Mutating a nanobody against the ribonuclease VapC

The starting design is a nanobody that rests all three of its binding loops, CDR1, CDR2 and CDR3, on a largely helical face of ribonuclease VapC from Burkholderiales. All structures and binding effects here are predicted, and none is measured.

Target: MTLSMLDTNAASEALRGHPAFDARLQAVPPGQWCISAVTCSEIRYGVARRPEAVRLHRLVDEFLRIVPILPWDAKAAHRHGALRADLKARGTPIGDFDEMIAAHALALGAVVVTDNTRHFARVPGLVIENWLRPSGDH

Starting nanobody: EVQLVESGGGLVQPGGSLRLSCAASGFDRGFYYLSWVRQAPGKGLEWIGRIHGIIGVVYNPSLKSLVTISRDNSKNTLYLQMNSLRAEDTATYYCARYEAGDDGMDYWGQGTTVTVSS

Predicted structure:
């Protein structure tokens, strides 16, 4: 059983109903995909900064009520500390939230679903899929 | 360019049924979140419901017992099944794709007219 964790951009495309995610996620049982609480936080920030966007707030509320959101816990934190130290030692930084998402996926043995394959490919041991460009990393 | 083309409208007697279709094409990276909306002559727009592949179908509570929204992803086609039609259901029916929130563009078809009359 493979767990797929959508990064924040992928979750946003799923929220928008992008056909690649729509078809893919309908074929997968709810227990086989998720987002990190870090991604939930980023999506919540995106709507919180736009209080006037009433339709967007409703859509986000509905989406986040359905999507499996996994807590960023002590196991994720342990992997994150090691990952951050390794990336700094290598001189290959990725964004802070992407680090936390990657560490979360490593702790769970999950596949990260992302179009930002360049950044996530820097993480040793991480399995990555790109549902927007499945045949290559362009 | 995004195109939404409604069809299936026409004259129907009270108590009758119709199924409307919306053929969708030309999608870009915009929001892929489809709704049915109607406008009776001389009235404002009335939202009927929407379909989202992950969230599911949500209906206007006042119309929920009268309508069923479905989608055929293989044909990029949205359907609106209407039953037990009444004269007050006479309207132009539109399908729409809109960006999330108040900051996006809404794409509308030209509509299909349903007339419920004896």
């Amino acid at each position: 059983m493979t767990l797929s964790m959508l990064d924040t951009n992928a979750a946003s495309e799923a929220l928008r109903g992008h056909p690649a995610f729509d078809a893919r996620l309908q074929a997968v049982p709810p227990g086989q995909w998720c987002i990190s609480a870090v991604t939930c936080s980023e999506i919540r920030y995106g709507v919180a900064r736009r209080p006037e966007a009433v339709r967007l707030h409703r859509l986000v509320d509905e989406f986040l009520r359905i999507v499996p959101i996994l807590p960023w816990d002590a196991k994720a934190a342990h992997r994150h500390g090691a990952l951050r130290a390794d990336l700094k030692a290598r001189g290959t930084p990725i964004g802070d939230f992407d680090e936390m998402i990657a560490a979360h996926a490593l702790a769970l043995g999950a596949v990260v679903v992302t179009d930002n394959t360049r950044h996530f490919a820097r993480v040793p041991g991480l399995v990555i899929e790109n549902w927007l460009r499945p045949s290559g990393d362009h | 360019e995004v195109q939404l083309v409604e069809s299936g409208g026409g004259l129907v007697q009270p108590g009758g049924s119709l199924r409307l279709s919306c053929a969708a094409s030309g999608f870009d990276r915009g929001f892929y979140y489809l709704s049915w909306v109607r406008q009776a002559p001389g009235k404002g727009l009335e939202w009927i419901g929407r379909i989202h592949g992950i969230i599911g179908v949500v209906y206007n509570p006042s119309l929920k017992s009268l309508v069923t929204i479905s989608r055929d992803n293989s044909k990029n086609t949205l359907y609106l099944q209407m039953n037990s039609l009444r004269a007050e259901d006479t309207a132009t029916y539109y399908c729409a794709r809109y960006e999330a929130g108040d900051d996006g563009m809404d794409y509308w078809g030209q509509g299909t007219t349903v007339t419920v009359s004896s």

In CDR1, F31 and Y33 lean on target L59, while Y32 follows the target from R16 to P19. In CDR2, R50 forms a salt bridge with target E62, H52 hydrogen-bonds to the backbone of target L15, and I54 and I55 cover a hydrophobic patch around target F63. In CDR3, Y98 and A100 meet target R55 and L56, respectively. Mutations always refer to the binder.

Q: The first candidate is I54V/G101D/G104A. I54 lies against target A14, L25, W33 and F63, G101 grazes target A53 and L56, and G104 has no lasting contact. Is this predicted to hurt or help binding?

A: It helps greatly, and all three mutations carry forward. V54 keeps its hydrophobic neighbors except target L25, while D101 and A104 find no steady partner. Binder F27 reaches target H18 and P19, and Y33 bonds to target E62, though Y32 loses its backbone bond. This rearrangement may contribute, but the mutated residues' contacts do not explain the gain.

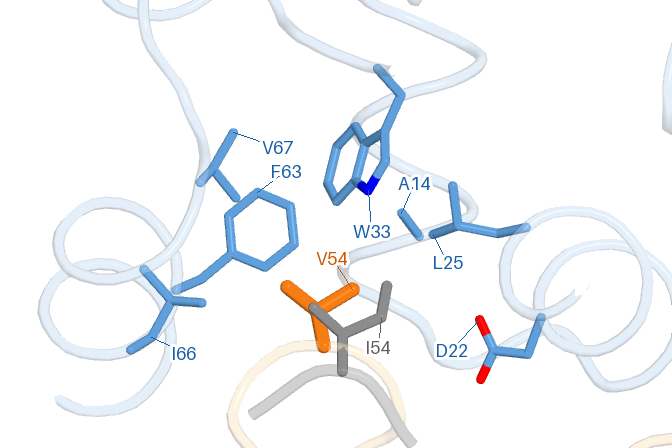
I54V near target A14, W33 and F63, with the old side chain gray, the new one orange and target residues blue. In every panel, a dashed line is a polar contact in that particular model; some don't hold up in repeat predictions, and the text doesn't count them.

Q: Y32L/H52Q/A100I changes a tyrosine brushing target R16, a histidine bonded to target L15, and an alanine against target R55, L56 and L59. Is predicted binding stronger than for the best design so far?

A: No, it weakens sharply, and no reliable pose emerges. Glutamine may fit the histidine's site poorly, or isoleucine may crowd the target helix.

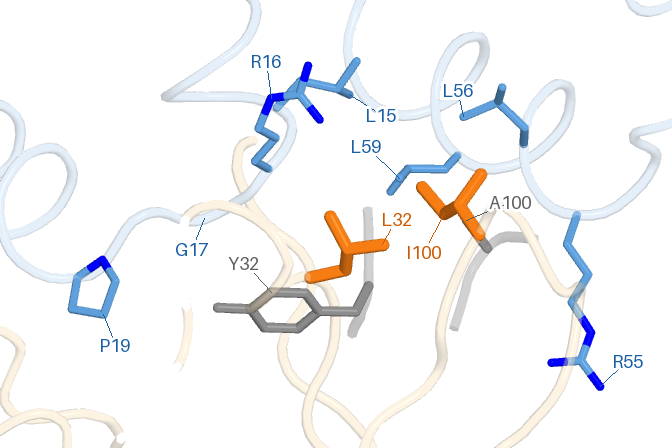
A100I and Y32L, overlaid on the earlier pose, near target R16, R55 and L56.

Q: R29S/V54S/I55V/D106E alters salt bridges from R29 to target E13 and from D106 to target R55, plus the pair covering target F63. Is it a predicted gain, loss or neutral change?

A: A large loss, with no dependable placement. One plausible cost is stripping nonpolar surface from the residues over the hydrophobic patch.

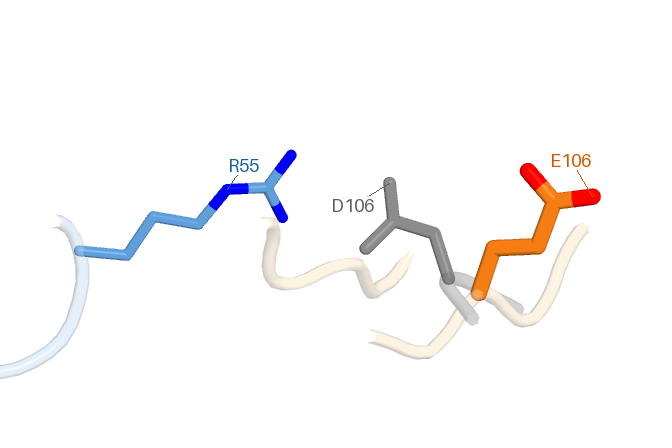
D106E, overlaid on the earlier pose, beside target R55.

Q: Next is F31G/Y33I/Y98F/D102L. F31 touches target L15, R16, L56 and L59, Y33 bonds to target E62, Y98 now lacks a steady partner, and D102 pairs with target R55. Is it predicted to be affinity-enhancing, affinity-reducing or neutral?

A: Affinity-enhancing, and all four mutations join the best design so far. The pose shifts: I33 meets target R16 and L59, F98 rests on target R55, and G31 and L102 make only glancing contact. Binder Y32 regains its backbone bond to target R16, while F27's packing and R29's salt bridge disappear. Smaller side chains may let CDR1 settle better, though no single mutation can take the credit.

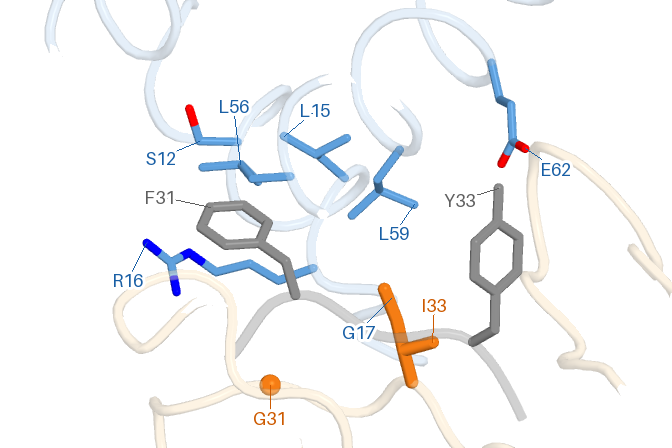
Y33I and F31G near target R16, L59 and E62.

Q: In H52N/V58K/D101S/A104G, the original H52 bonds to target A14 and L15 and touches F63, V58 skims target E62, D101 pairs with target R16, and A104 is unengaged. True or false: this is predicted to outperform the best design so far?

A: False, it falls far short. K58 gains a salt bridge to target E62, but N52 keeps only the bond to target L15, and S101 cannot form a salt bridge. Those losses probably outweigh the new pairing.

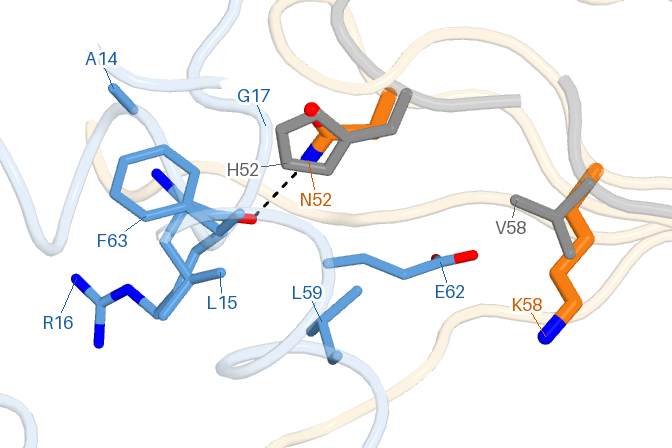
H52N and V58K near target L15, E62 and F63.

Q: R29Y/Y32I/F98L replaces an arginine grazing target R16, a tyrosine bonded to target R16 and H18, and a phenylalanine on target R55. Does it hurt predicted binding?

A: Yes, badly, and the pose becomes uncertain. The aliphatic replacements at 32 and 98 may miss the broad contact that flat rings provide.

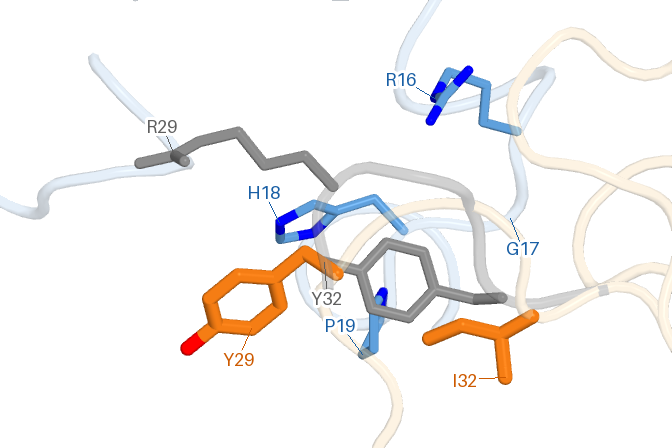
Y32I and R29Y beside target R16 through P19.

Q: Consider R50L/I55W/E99D/D103W. Binder R50, E99 and D103 form salt bridges with target E62, R16 and R55, respectively, and I55 sits on target E62 and F63. Is it expected to hurt or help?

A: It hurts severely, leaving no convincing pose. Removing complementary charges while adding bulky tryptophans is a likely cause.

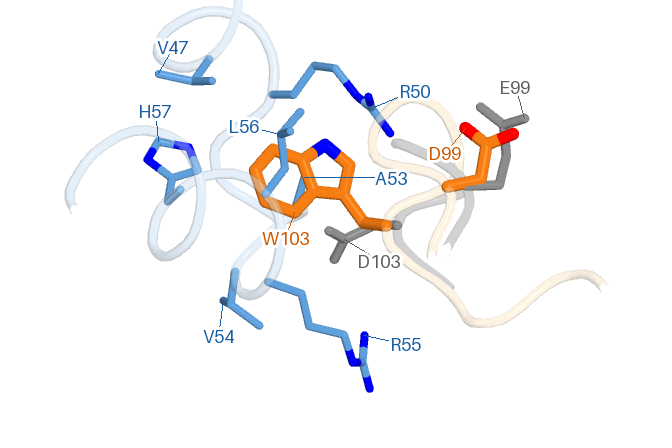
D103W and E99D, overlaid on the earlier pose, near target R50, A53 and R55.

Q: G31E/Y32R/E99S/D103F changes three residues touching target R16, along with D103, which bonds to the target backbone from V54 to L56. Does stronger predicted binding result?

A: No, it is much weaker. E31 and R32 only skim the target, and S99 loses contact. F103 lies against target R50, A53 and L56, but that packing apparently cannot replace the lost salt bridges and hydrogen bonds.

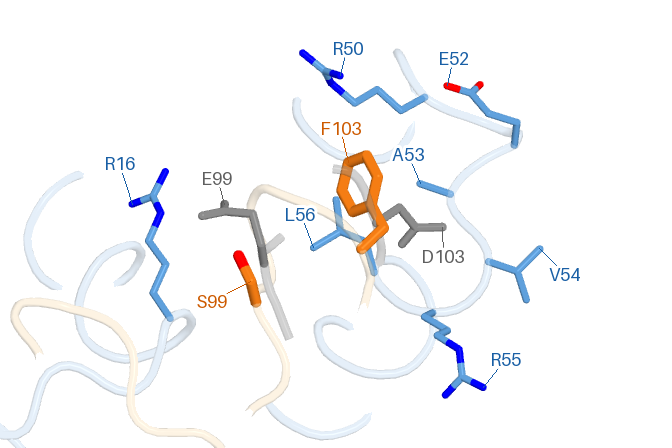
D103F and E99S near target R16, R50, A53 and R55.

Q: R29L/I55L/D101S alters a light contact with target R16, packing against target E62 and F63, and a salt bridge to target R16. Is the prediction gain, loss or neutral?

A: A heavy loss, without a trustworthy pose. Losing D101's charge may matter, as may leucine's different branching at 55.

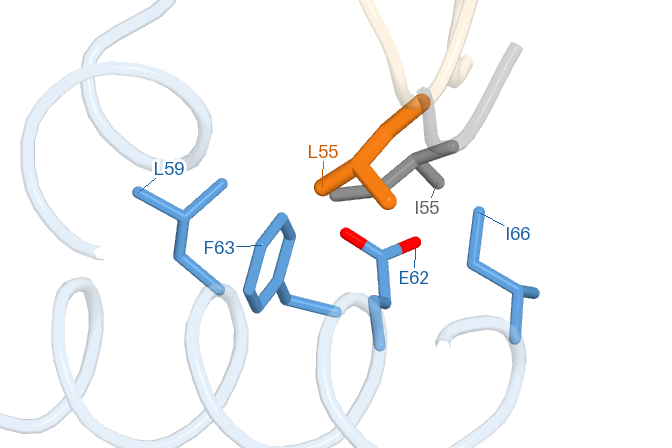
I55L among target L59, E62, F63 and I66.

Q: Y32F/R50Y/I55T changes the tyrosine bonded to target H18, the arginine paired with target E62, and the isoleucine on target F63. Is modelled affinity enhanced, reduced or unchanged?

A: Reduced. F32 makes backbone bonds but loses the bond to target H18, Y50 rests on target L59, and T55 keeps the same neighbors. The missing hydroxyl at 32 and charge at 50 are plausible causes.

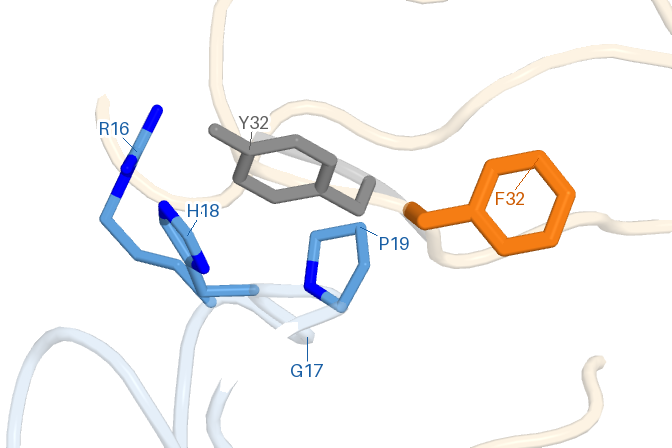
Y32F beside target R16, G17, H18 and P19.

Q: G31E/R50T/H52V replaces a glycine brushing target R16, the partner of target E62, and the histidine bonded to target A14 and L15. True or false: it is expected to beat the best design so far?

A: False, it does far worse. E31 gains a salt bridge to target R16, but T50 and V52 lose their predecessors' polar contacts, and binder R71 parts from target D22. The trade appears unfavorable.

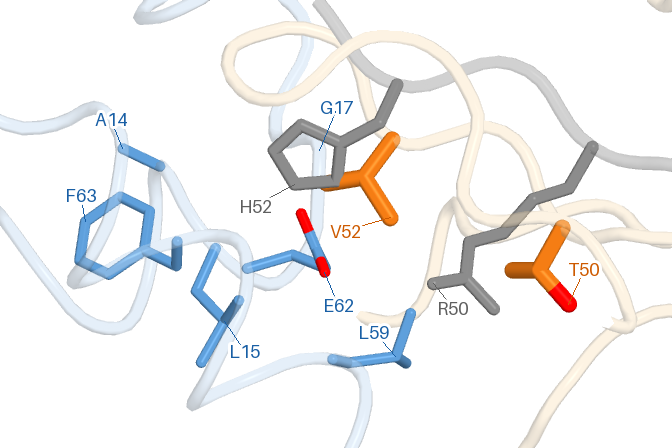
H52V and R50T near target L15, L59 and E62.

Q: R29Y/Y32H/G53N changes the tyrosine lying along target G17 to P19, plus R29 and G53, which graze target R16 and D22. Does predicted binding suffer?

A: Yes, greatly. N53 adds bonds to the backbone of target G17 and H18, but H32 hardly reaches that loop and Y29 has no stable contact. Losing Y32's hold may be the main cost.

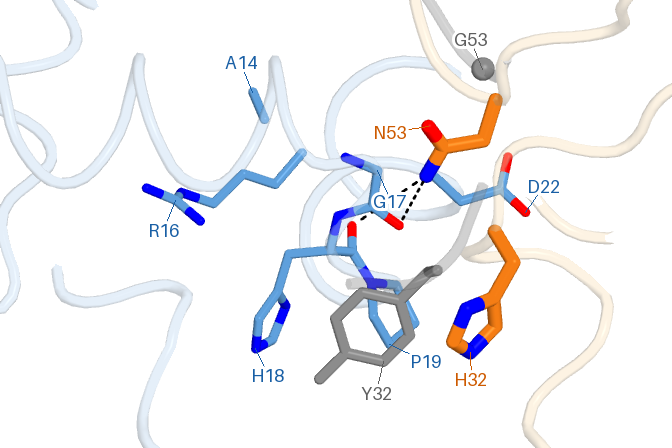
Y32H and G53N near target G17, H18 and D22.

Q: Y32L/R50N/G53L/D101I alters residues touching the target's H18, E62, D22 (lightly) and R16, respectively. Does it hurt or help modelled binding?

A: It hurts a great deal. L32 makes only a backbone bond to target G17, N50 disengages, and L53 and I101 lean on target D22 and R16. Nonpolar contact with these charged residues seems a poor exchange for salt bridges.

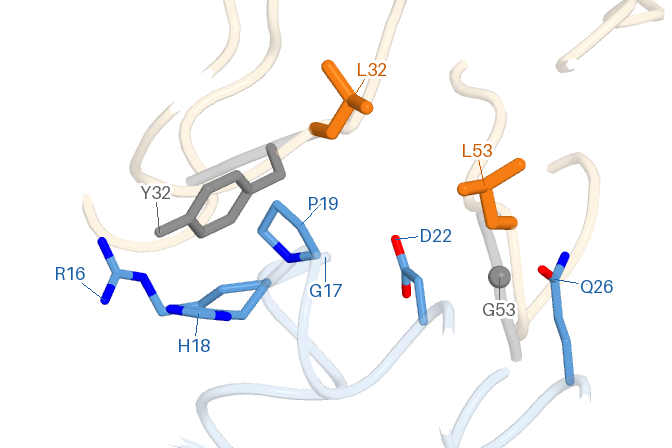
Y32L and G53L near target G17, P19 and D22.

Q: Y32R/H52G/I55V replaces the rings against target H18 and L15 and shortens the side chain on target F63. Is binding predicted to strengthen?

A: No, it weakens markedly. R32 still makes backbone bonds, but G52 loses contact and V55 trades target F63 for I66. Emptying the histidine's site probably contributes.

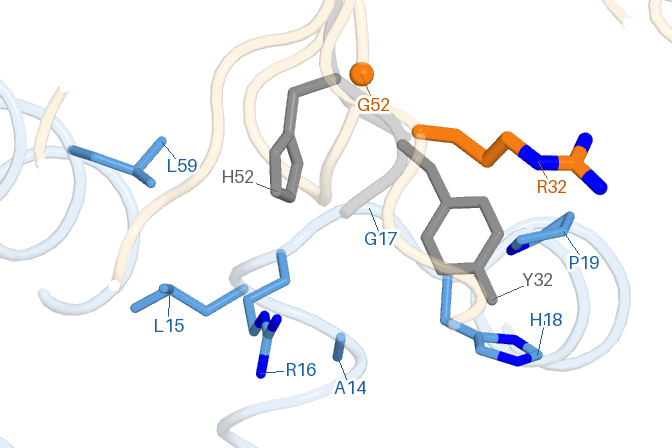
Y32R and H52G near target L15, R16 and P19.

Q: In H52D/D101P/L102I, the original H52 bonds to target A14 and L15, D101 engages target R16 and R50, and L102 brushes target R50. Is this a computed gain, loss or neutral change?

A: A large loss, with no well-defined pose. Aspartate may sit badly beside target L15 and F63, while proline removes a charge and constrains CDR3.

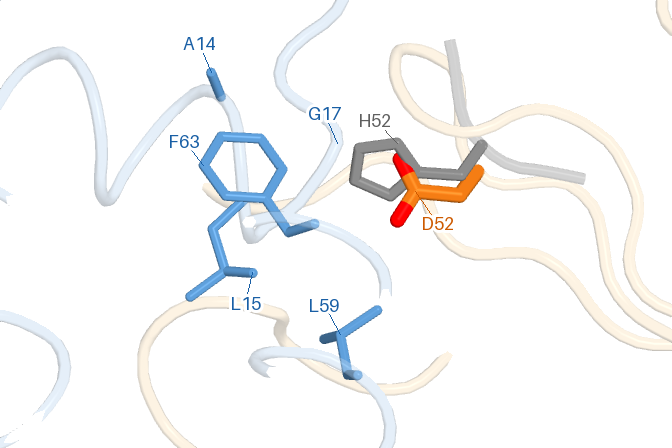
H52D, overlaid on the earlier pose, near target A14, L15 and F63.

The best design overall combines I54V/G101D/G104A with F31G/Y33I/Y98F/D102L. Its interface is confidently modelled, and it is predicted to bind far better than the start.

Final nanobody: EVQLVESGGGLVQPGGSLRLSCAASGFDRGGYILSWVRQAPGKGLEWIGRIHGVIGVVYNPSLKSLVTISRDNSKNTLYLQMNSLRAEDTATYYCARFEADLDAMDYWGQGTTVTVSS

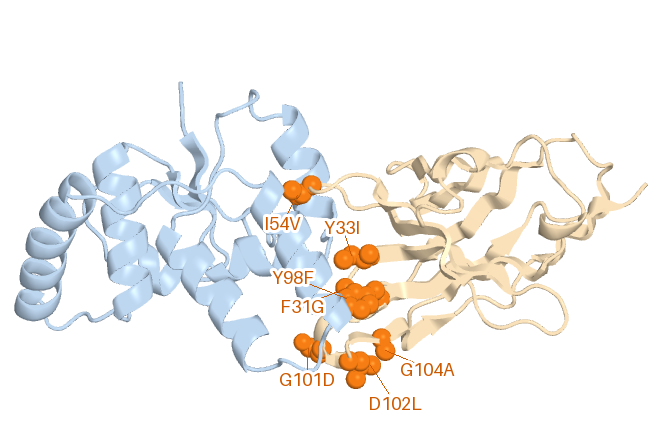
The final complex, with the target pale blue, the binder pale orange and side chains that differ from the start as orange spheres.

Because mutations always came in groups, preferences at single positions are inferences. The predictions favor tyrosine at binder position 32, along target R16 to P19, and histidine at 52, bonding to the backbone of target A14 and L15. They favor moderately sized hydrophobic residues at 33, 54 and 55, covering target L59, W33 and F63, and phenylalanine at 98 against target R55.

Around that core, they favor complementary charges: binder R50 and R71 opposite target E62 and D22, binder E99 and D101 opposite target R16, and binder D103 against target R55 and the neighboring backbone. The changes to avoid are replacing the rings at 32 and 52, making the hydrophobic pair at 54 and 55 polar, and giving up these salt bridges for extra bulk or a new contact elsewhere.